# Shaping a nanobody against a PTS EIIA domain

The target was the PTS EIIA type-2 domain of the multiphosphoryl transfer protein from Xanthomonas campestris pv. campestris. Its binding site was built mainly from helices and loops, with hydrophobic side chains lying among histidines, arginines and exposed backbone.

Target sequence: APVTPDLVRLRATARDKDDAIAQAAQLLVAAGCVAPGYDASMRRREGLANTFLGHGLAIPHGVGEDRHLVRRDGIAVLQLPEGVEWNPGQTTRLVVGIAAQSDTHITLLRRLTRLIQDPAQLEALFTTDDPAVIVAALTGD

Starting nanobody (VHH) sequence: QLQLVESGGGLVQAGGSMRLSCAASRNDFPPEVGWHRQAPGKQRELVAKIILEIIISADSVKGRFTISRDNTKNTVYLQMNSLKVEDTAVYYCAAFEFRRGNFYWGQGTQVTVSS

Backbone model:
Amino acid sequence: APVTPDLVRLRATARDKDDAIAQAAQLLVAAGCVAPGYDASMRRREGLANTFLGHGLAIPHGVGEDRHLVRRDGIAVLQLPEGVEWNPGQTTRLVVGIAAQSDTHITLLRRLTRLIQDPAQLEALFTTDDPAVIVAALTGD
Amino acid sequence: QLQLVESGGGLVQAGGSMRLSCAASRNDFPPEVGWHRQAPGKQRELVAKIILEIIISADSVKGRFTISRDNTKNTVYLQMNSLKVEDTAVYYCAAFEFRRGNFYWGQGTQVTVSS
Repeated sequence: APVTPDLVRLRATARDKDDAIAQAAQLLVAAGCVAPGYDASMRRREGLANTFLGHGLAIPHGVGEDRHLVRRDGIAVLQLPEGVEWNPGQTTRLVVGIAAQSDTHITLLRRLTRLIQDPAQLEALFTTDDPAVIVAALTGD
Repeated sequence: QLQLVESGGGLVQAGGSMRLSCAASRNDFPPEVGWHRQAPGKQRELVAKIILEIIISADSVKGRFTISRDNTKNTVYLQMNSLKVEDTAVYYCAAFEFRRGNFYWGQGTQVTVSS
């Protein structure tokens, strides 16, 4: 999976869902994965059907009309120890922003499914101060 | 283009059950599929969805509604039990195709729960 330590932001805070999405998009821009403006695409996608997965996880990503903004595959991770309300009563603690021109979404979803089935490992991702822990979990076996 | 066709809606008494079906026009249902609903004067909201093996349901239907898929029939189901008047809405099947980044919506099926 295309996640590296420079795509991981630990111990972040977000004012609301839109701020969290903006921070994830900023990581993708800074790493050269997407052009500026990808955050608006992610917000549009979120408005169609939110990307919350339960278990403290959300996977914001862009709409198909904006695929031209994706320069290469990238996964940004925003760790929010205090969480952010994603929907009423639903809190996200790990925002996994996806920019993909390939099957990266499917590969990532398979790994997230395994993490959801291992609550101790998932809790470690919410609390670690080592970005390598997050990178290892998302790149898996 | 993927086309989604809902069926199974109608009138049901509170406390009753109903099963909605969503059939796809192609042999490959996208990995993200689900049901949304829109009551009069309200915004469309997620009811339940399946993303690969992950199931997400709205708190308001948890324990009462069950989403499932049958890949051999290219069909997604929503089993609705213990229906309440506030479940009255148009129910839409939706699918998201990750490769193209596109949403596909069905035409909707009306569910009306009477007291």

All structures and effects on binding described here were computed rather than measured. Numbering runs sequentially along each chain, without an antibody scheme.

At the start, the binder's CDR1 reached target R45 and I106. CDR2 spanned the target's N50–L53 loop and the helix carrying L109, T113 and I116, while CDR3 lay across target R45, H61, H105 and their neighbours. Each step made replacements in the working design, the best design up to that point.

## 1. F96V+R99E+G101H

The model suggested that F96V+R99E+G101H left affinity about where it was, so the working design stayed. In CDR3, valine lost phenylalanine's contact with target H61 and only grazed R45, while E99 lost a backbone hydrogen bond to target R67. Binder H101 may have compensated by resting on target H61 and bonding to the G62 backbone.

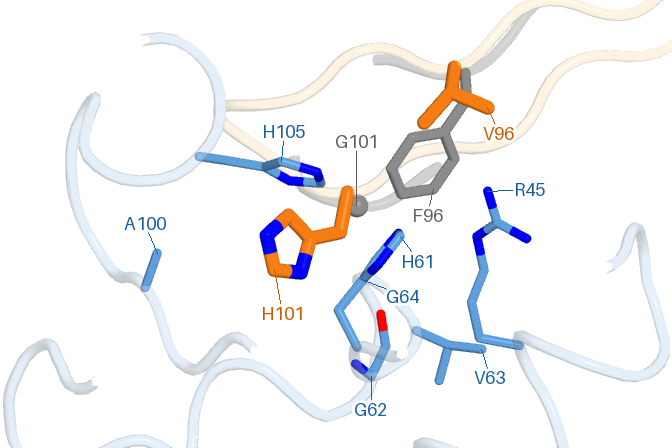
G101H and F96V are shown with old side chains in gray, new ones in orange, and target residues including R45, H61 and G62 in blue. Dashes in these pictures mark polar contacts in a single prediction; only those that persist from model to model count as bonds in the text.

## 2. I54Y+R100L

When the binder took on I54Y+R100L, its predicted engagement with the target was impaired, and the pair was dropped. In CDR2, Y54 hydrogen-bonded to target H55 and reached Q117 but left L53. CDR3 position 100 remained peripheral. Binder E32 lost its salt bridge to target R45, and binder K49 its bond to target N50, perhaps outweighing the gains.

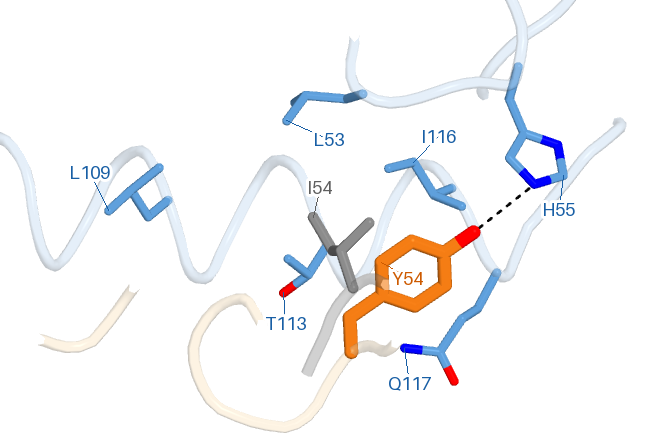
I54Y is shown near target L53, H55, T113, I116 and Q117.

## 3. I51Y+F98N

For the I51Y+F98N variant, modelled binding deteriorated slightly, and neither replacement was kept. In CDR3, asparagine hydrogen-bonded to target H105 but gave up phenylalanine's contact with L109. In CDR2, Y51 extended to target L53 and I59, possibly making up for some of the lost hydrophobic cover.

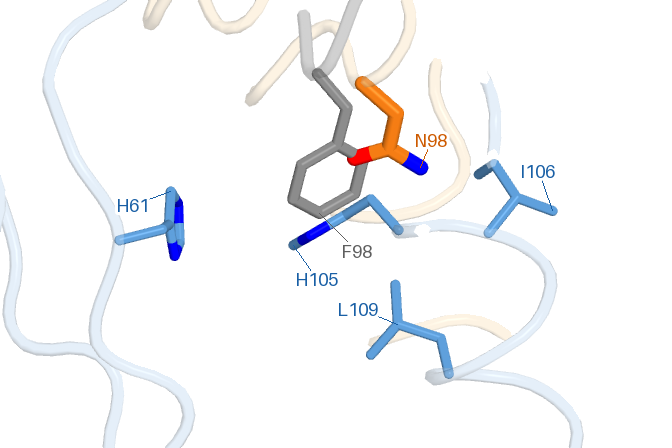
F98N is shown with target H61, H105, I106 and L109.

## 4. P31L+K49L

Here was the verdict on P31L+K49L: it was predicted to bind far worse, and was discarded. P31 in CDR1 had rested against target I106, and K49 in CDR2 had bonded to the target N50 backbone, which a leucine side chain cannot do. The variant could not be placed reliably, leaving the cause uncertain.

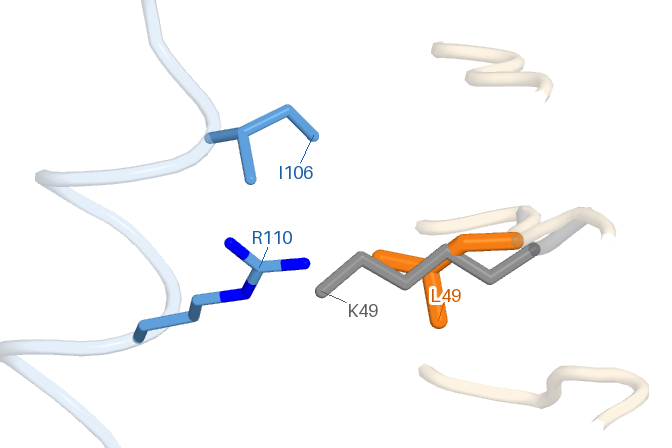
K49L is shown with target I106 and R110, the old binder overlaid on the new pose.

## 5. F96W+G101T

What F96W+G101T did to predicted binding was weaken it, so the working design stood. Both CDR3 residues kept their contacts and added hydrogen bonds, W96 to target H61 and T101 to the target G64 backbone. However, binder R99 lost target R67, and binder F103 lost target L48. The added bulk may have displaced the rest of the loop.

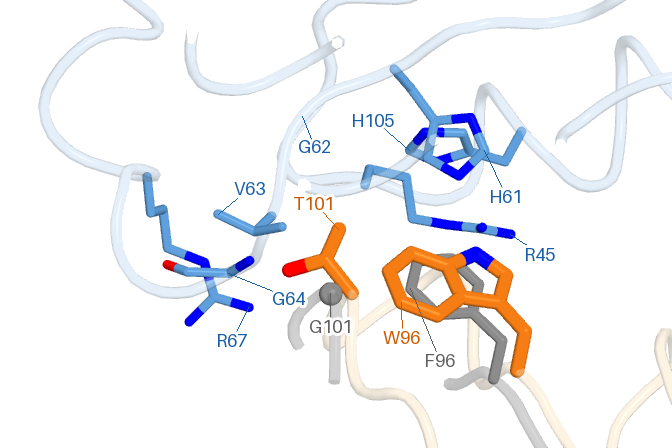
F96W and G101T are shown near target R45, H61, G64 and R67.

## 6. K49H+F103Y

The model suggested that K49H+F103Y left affinity lower than before, and both were set aside. Histidine, shorter than lysine, lost the bond to target N50 and only brushed F52. In CDR3, Y103 retained target R45 and A49 but not L48. Binder E32 also lost its salt bridge, so several losses may have contributed.

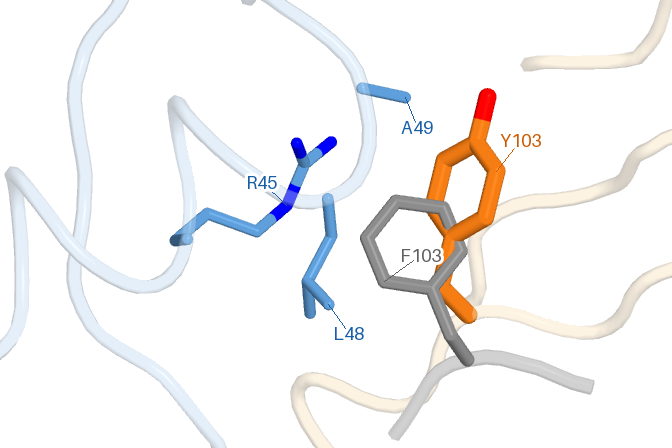
F103Y is shown beside target R45, L48 and A49.

## 7. L52D+R100L+G101R

With L52D+R100L+G101R in the binder, engagement was expected to be impaired, and none was retained. In CDR2, D52 traded hydrophobic contact with target L109 for a salt bridge to R110. Binder L100 stayed peripheral, while R101 bonded to the target A100 backbone but brought positive charge near target R67. Lost packing and repulsion were both plausible costs.

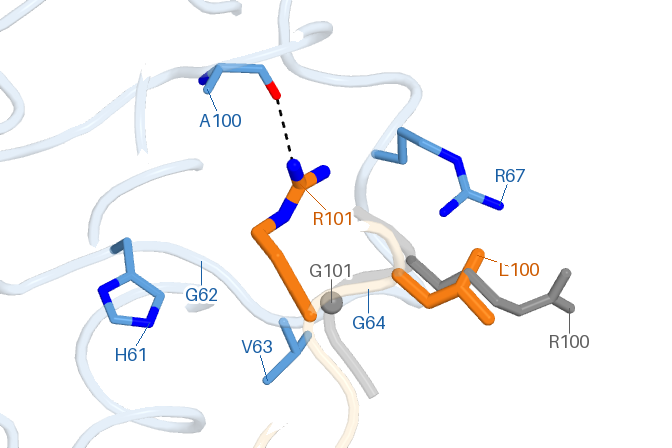
G101R and R100L are shown near target G64, R67 and A100.

## 8. K49Y+F96W

For the K49Y+F96W variant, computed binding deteriorated sharply, and it was rejected. No dependable arrangement of the complex emerged. Because W96 had been compatible with a defined pose in step 5, suspicion fell on exchanging the binder's flexible, backbone-bonding K49 for a ring, although that replacement was not isolated.

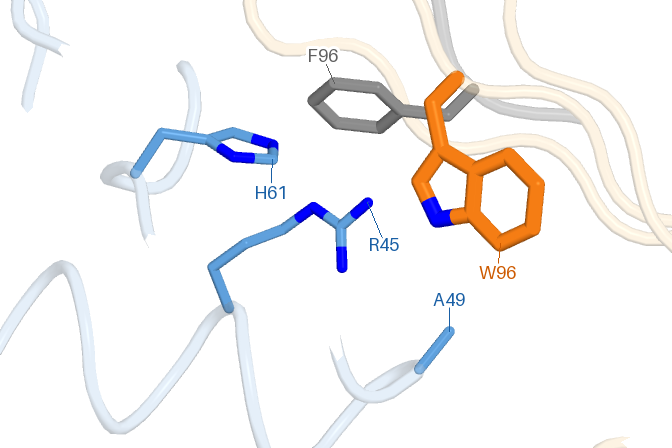
F96W is shown with target R45, A49 and H61.

## 9. I51V+R99H+F103L

Here was the verdict on I51V+R99H+F103L: it was predicted to bind better, and became the working design. Binder V51 added target L53 to L109, H99 preserved the backbone bond to target R67, and L103 kept only target L48. Smaller side chains may have let the binder settle differently: K49 gained a bond to the target F52 backbone, and F98 exchanged target I106 for I59 and H61.

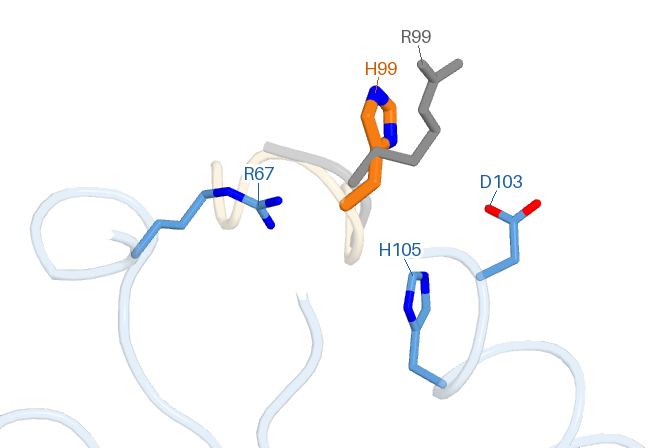
R99H is shown near target R67, D103 and H105.

## 10. E53D+F98W

What E53D+F98W did to modelled binding was weaken it, and it went no further. CDR2 position 53 still only skimmed target T113, and binder W98 met the same residues as phenylalanine. The larger ring may have disturbed its surroundings, since binder P31, K49 and F96 lost target I106, F52 and H61, respectively.

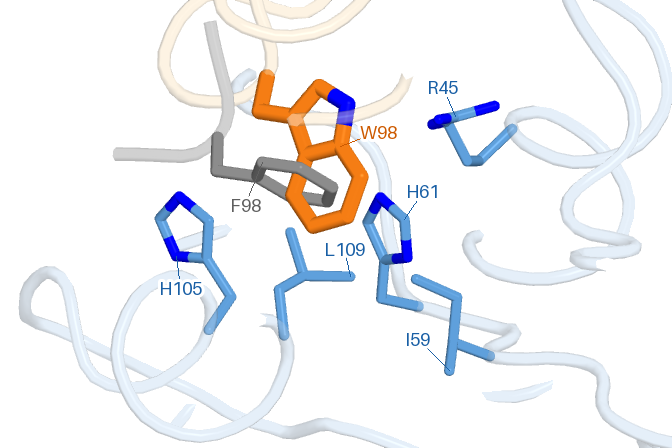
F98W is shown among target I59, H61, H105 and L109.

## 11. K49F+L52F

The model suggested that K49F+L52F left affinity far lower, so neither was adopted. Binder K49 had bonded to the backbone of target N50 and F52, and binder L52 had lain against target L109 and R110. A phenyl ring cannot supply lysine's hydrogen bonds, but without a trustworthy pose this explanation remained tentative.

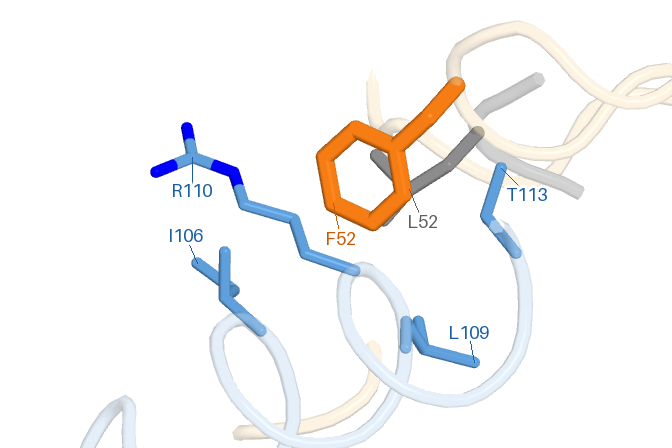
L52F is shown with target I106, L109, R110 and T113.

## 12. L52D+I54H

When the binder took on L52D+I54H, predicted engagement was severely impaired, and the working design stayed. Binder D52 bonded to target T113 but left L109 and R110, while H54 kept its helix contacts and bonded to the target L53 backbone. Binder V51 also lost target L109. Polar contacts apparently could not replace hydrophobic cover there.

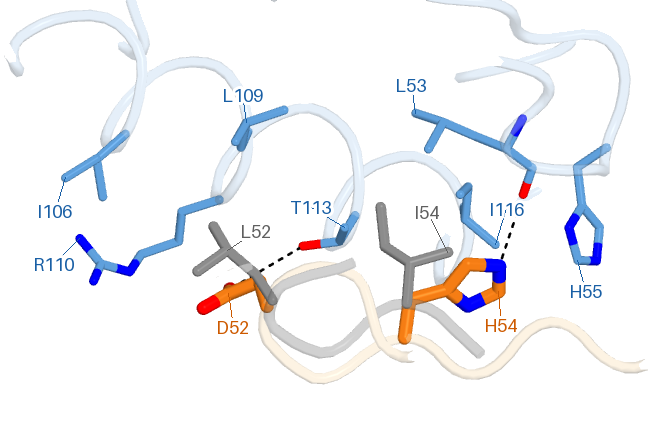
I54H and L52D are shown near target L53, L109, R110, T113 and I116.

## 13. S57Y+F96Y

For the S57Y+F96Y variant, predicted binding improved, and both replacements were carried forward. Binder Y96 preserved the ring's packing against target R45 and H61 and added hydrogen bonds to them. In CDR2, Y57 grazed target Q90, where serine had made no lasting contact. The hydroxyl of Y96, well suited to its polar partners, offered a plausible explanation, though the replacements were not separated.

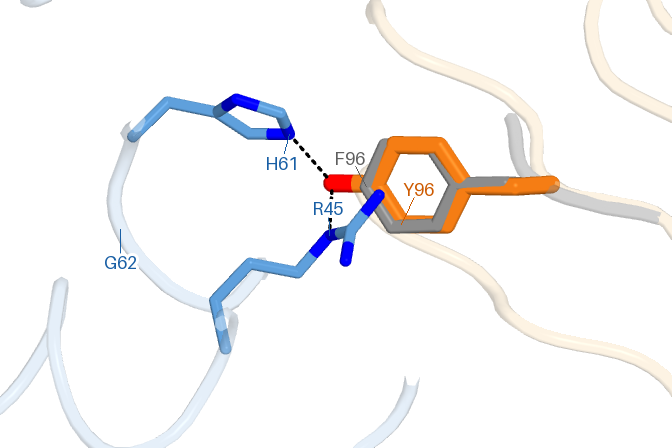
F96Y is shown beside target R45, H61 and G62.

## 14. H99Y+G101L

Here was the verdict on H99Y+G101L: it bound better in the model, and became the working design. Binder Y99 lay against target S102 and D103 in place of the backbone bond to R67. Binder L101 met target G64 and H105, where glycine had offered little. The added packing may have outweighed the loss of binder E32's salt bridge.

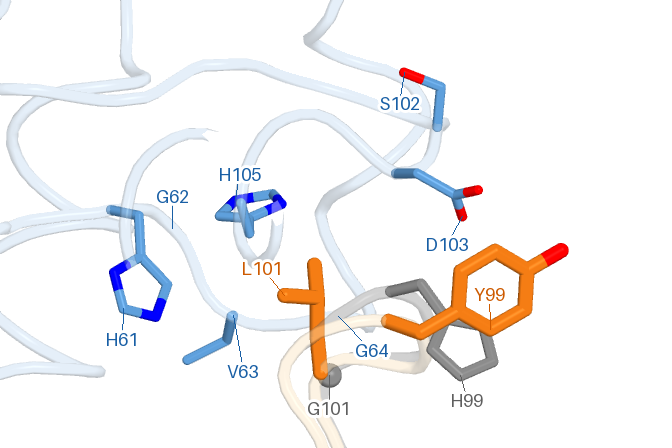
H99Y and G101L are shown near target G64, S102, D103 and H105.

## 15. V33M+F98Y

What V33M+F98Y did to computed binding was strengthen it, and both were kept. Binder Y98 held target I59, H105 and L109 and added I106, while binder L101 reached target R67. Fuller coverage may have helped, despite some losses elsewhere. CDR1 position 33 had no persistent target contact before or after, though an indirect effect remained possible.

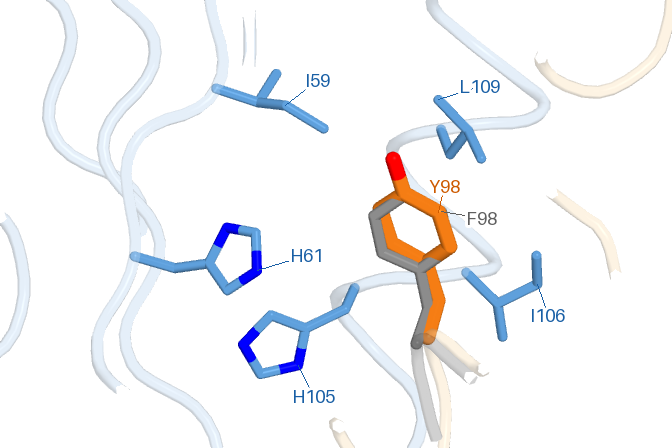
F98Y is shown among target I59, H61, H105, I106 and L109.

## 16. I56V+L103I

The model suggested that I56V+L103I left affinity roughly where it was, and the working design was unchanged. In CDR2, V56 still met target L53, while binder I103 loosened against target L48 and A49. Binder L52 and I54 gained target I106 and L53, respectively, perhaps balancing that loss.

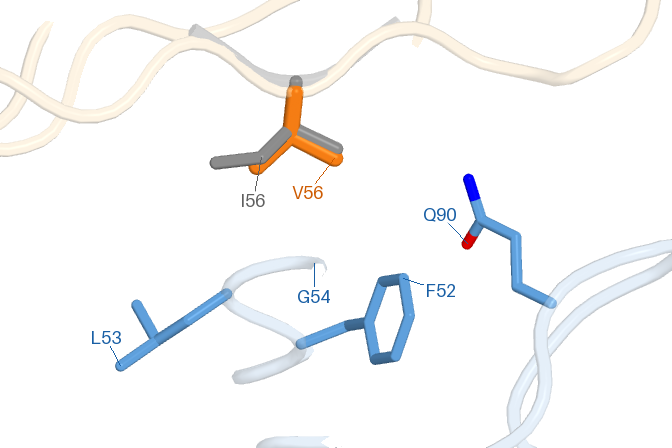
I56V is shown near target F52, L53, G54 and Q90.

## 17. P30L+E53K

With P30L+E53K in the binder, engagement was expected to be preserved, and the pair was not adopted. CDR1 position 30 remained without steady contact. Binder K53 leaned on target T113, which glutamate had only brushed. The tolerated charge reversal suggested that charge mattered little there.

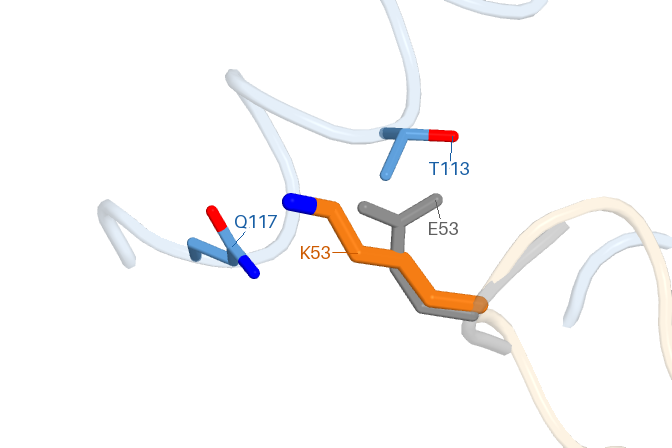
E53K is shown beside target T113 and Q117.

## 18. P31M+I54N

For the P31M+I54N variant, predicted binding persisted largely unchanged, so the working design stood. Binder M31 met target I106 as proline had. Binder N54 gave up packing against target T113 and I116 for a hydrogen bond to the L53 backbone, apparently a roughly even exchange.

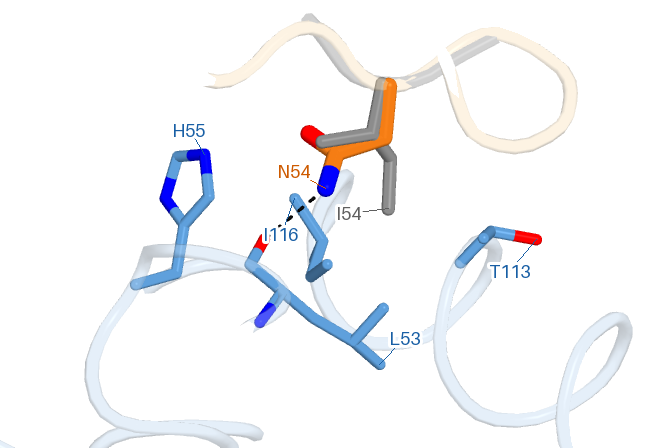
I54N is shown near target L53, H55, T113 and I116.

## 19. Y99D+L103F

Here was the verdict on Y99D+L103F: it was predicted to bind about the same, and was not retained. Binder D99 bonded to target R67 through its backbone, as Y99 by then did, which may explain the tolerance for such a different side chain. Binder F103 added target R45 to L48 and A49 without evident net benefit.

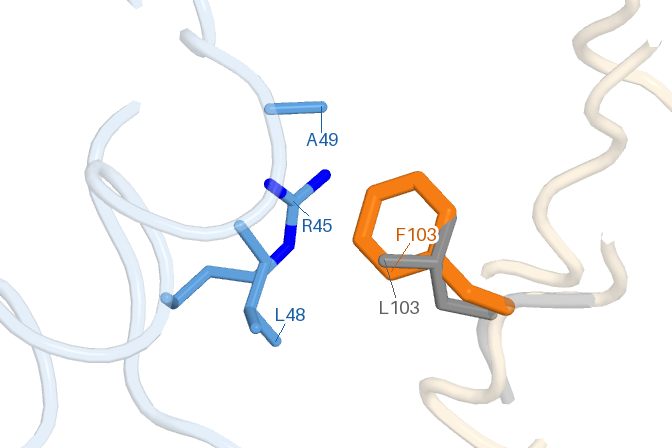
L103F is shown beside target R45, L48 and A49.

## The final design

The best design came from step 15 and was predicted to bind far better than the start, with a confidently modelled interface. It carried V33M+I51V+S57Y+F96Y+F98Y+R99Y+G101L+F103L.

Final sequence: QLQLVESGGGLVQAGGSMRLSCAASRNDFPPEMGWHRQAPGKQRELVAKIVLEIIIYADSVKGRFTISRDNTKNTVYLQMNSLKVEDTAVYYCAAYEYYRLNLYWGQGTQVTVSS

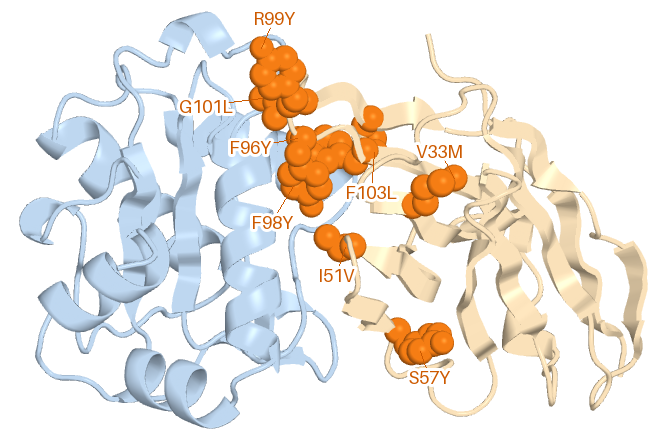
The final complex is shown with the target in pale blue, the binder in pale orange and side chains differing from the start as orange spheres.

## What this target wanted from a binder

Because replacements always came in groups, preferences at single positions were inferences. In CDR2, the predictions favored lysine at 49, bonding to the backbone of target N50 and F52. They also favored aliphatic residues at 51, 52, 54 and 56, covering target L53 and the helix face from L109 to I116, although asparagine was tolerated at 54.

In CDR3, they favored tyrosine at 96 to pack and hydrogen-bond with target R45 and H61, tyrosine at 98 over target I59, H105, I106 and L109, and leucine at 101 against target G64, R67 and H105. Binder position 99 accepted varied side chains, and 103 accepted several hydrophobic ones beside target L48 and A49.

The predictions argued against replacing binder K49, putting aspartate at 52, introducing rings at 52 or 54, or enlarging 96 or 98 to tryptophan. They generally favored a new polar contact when the surrounding packing survived alongside it.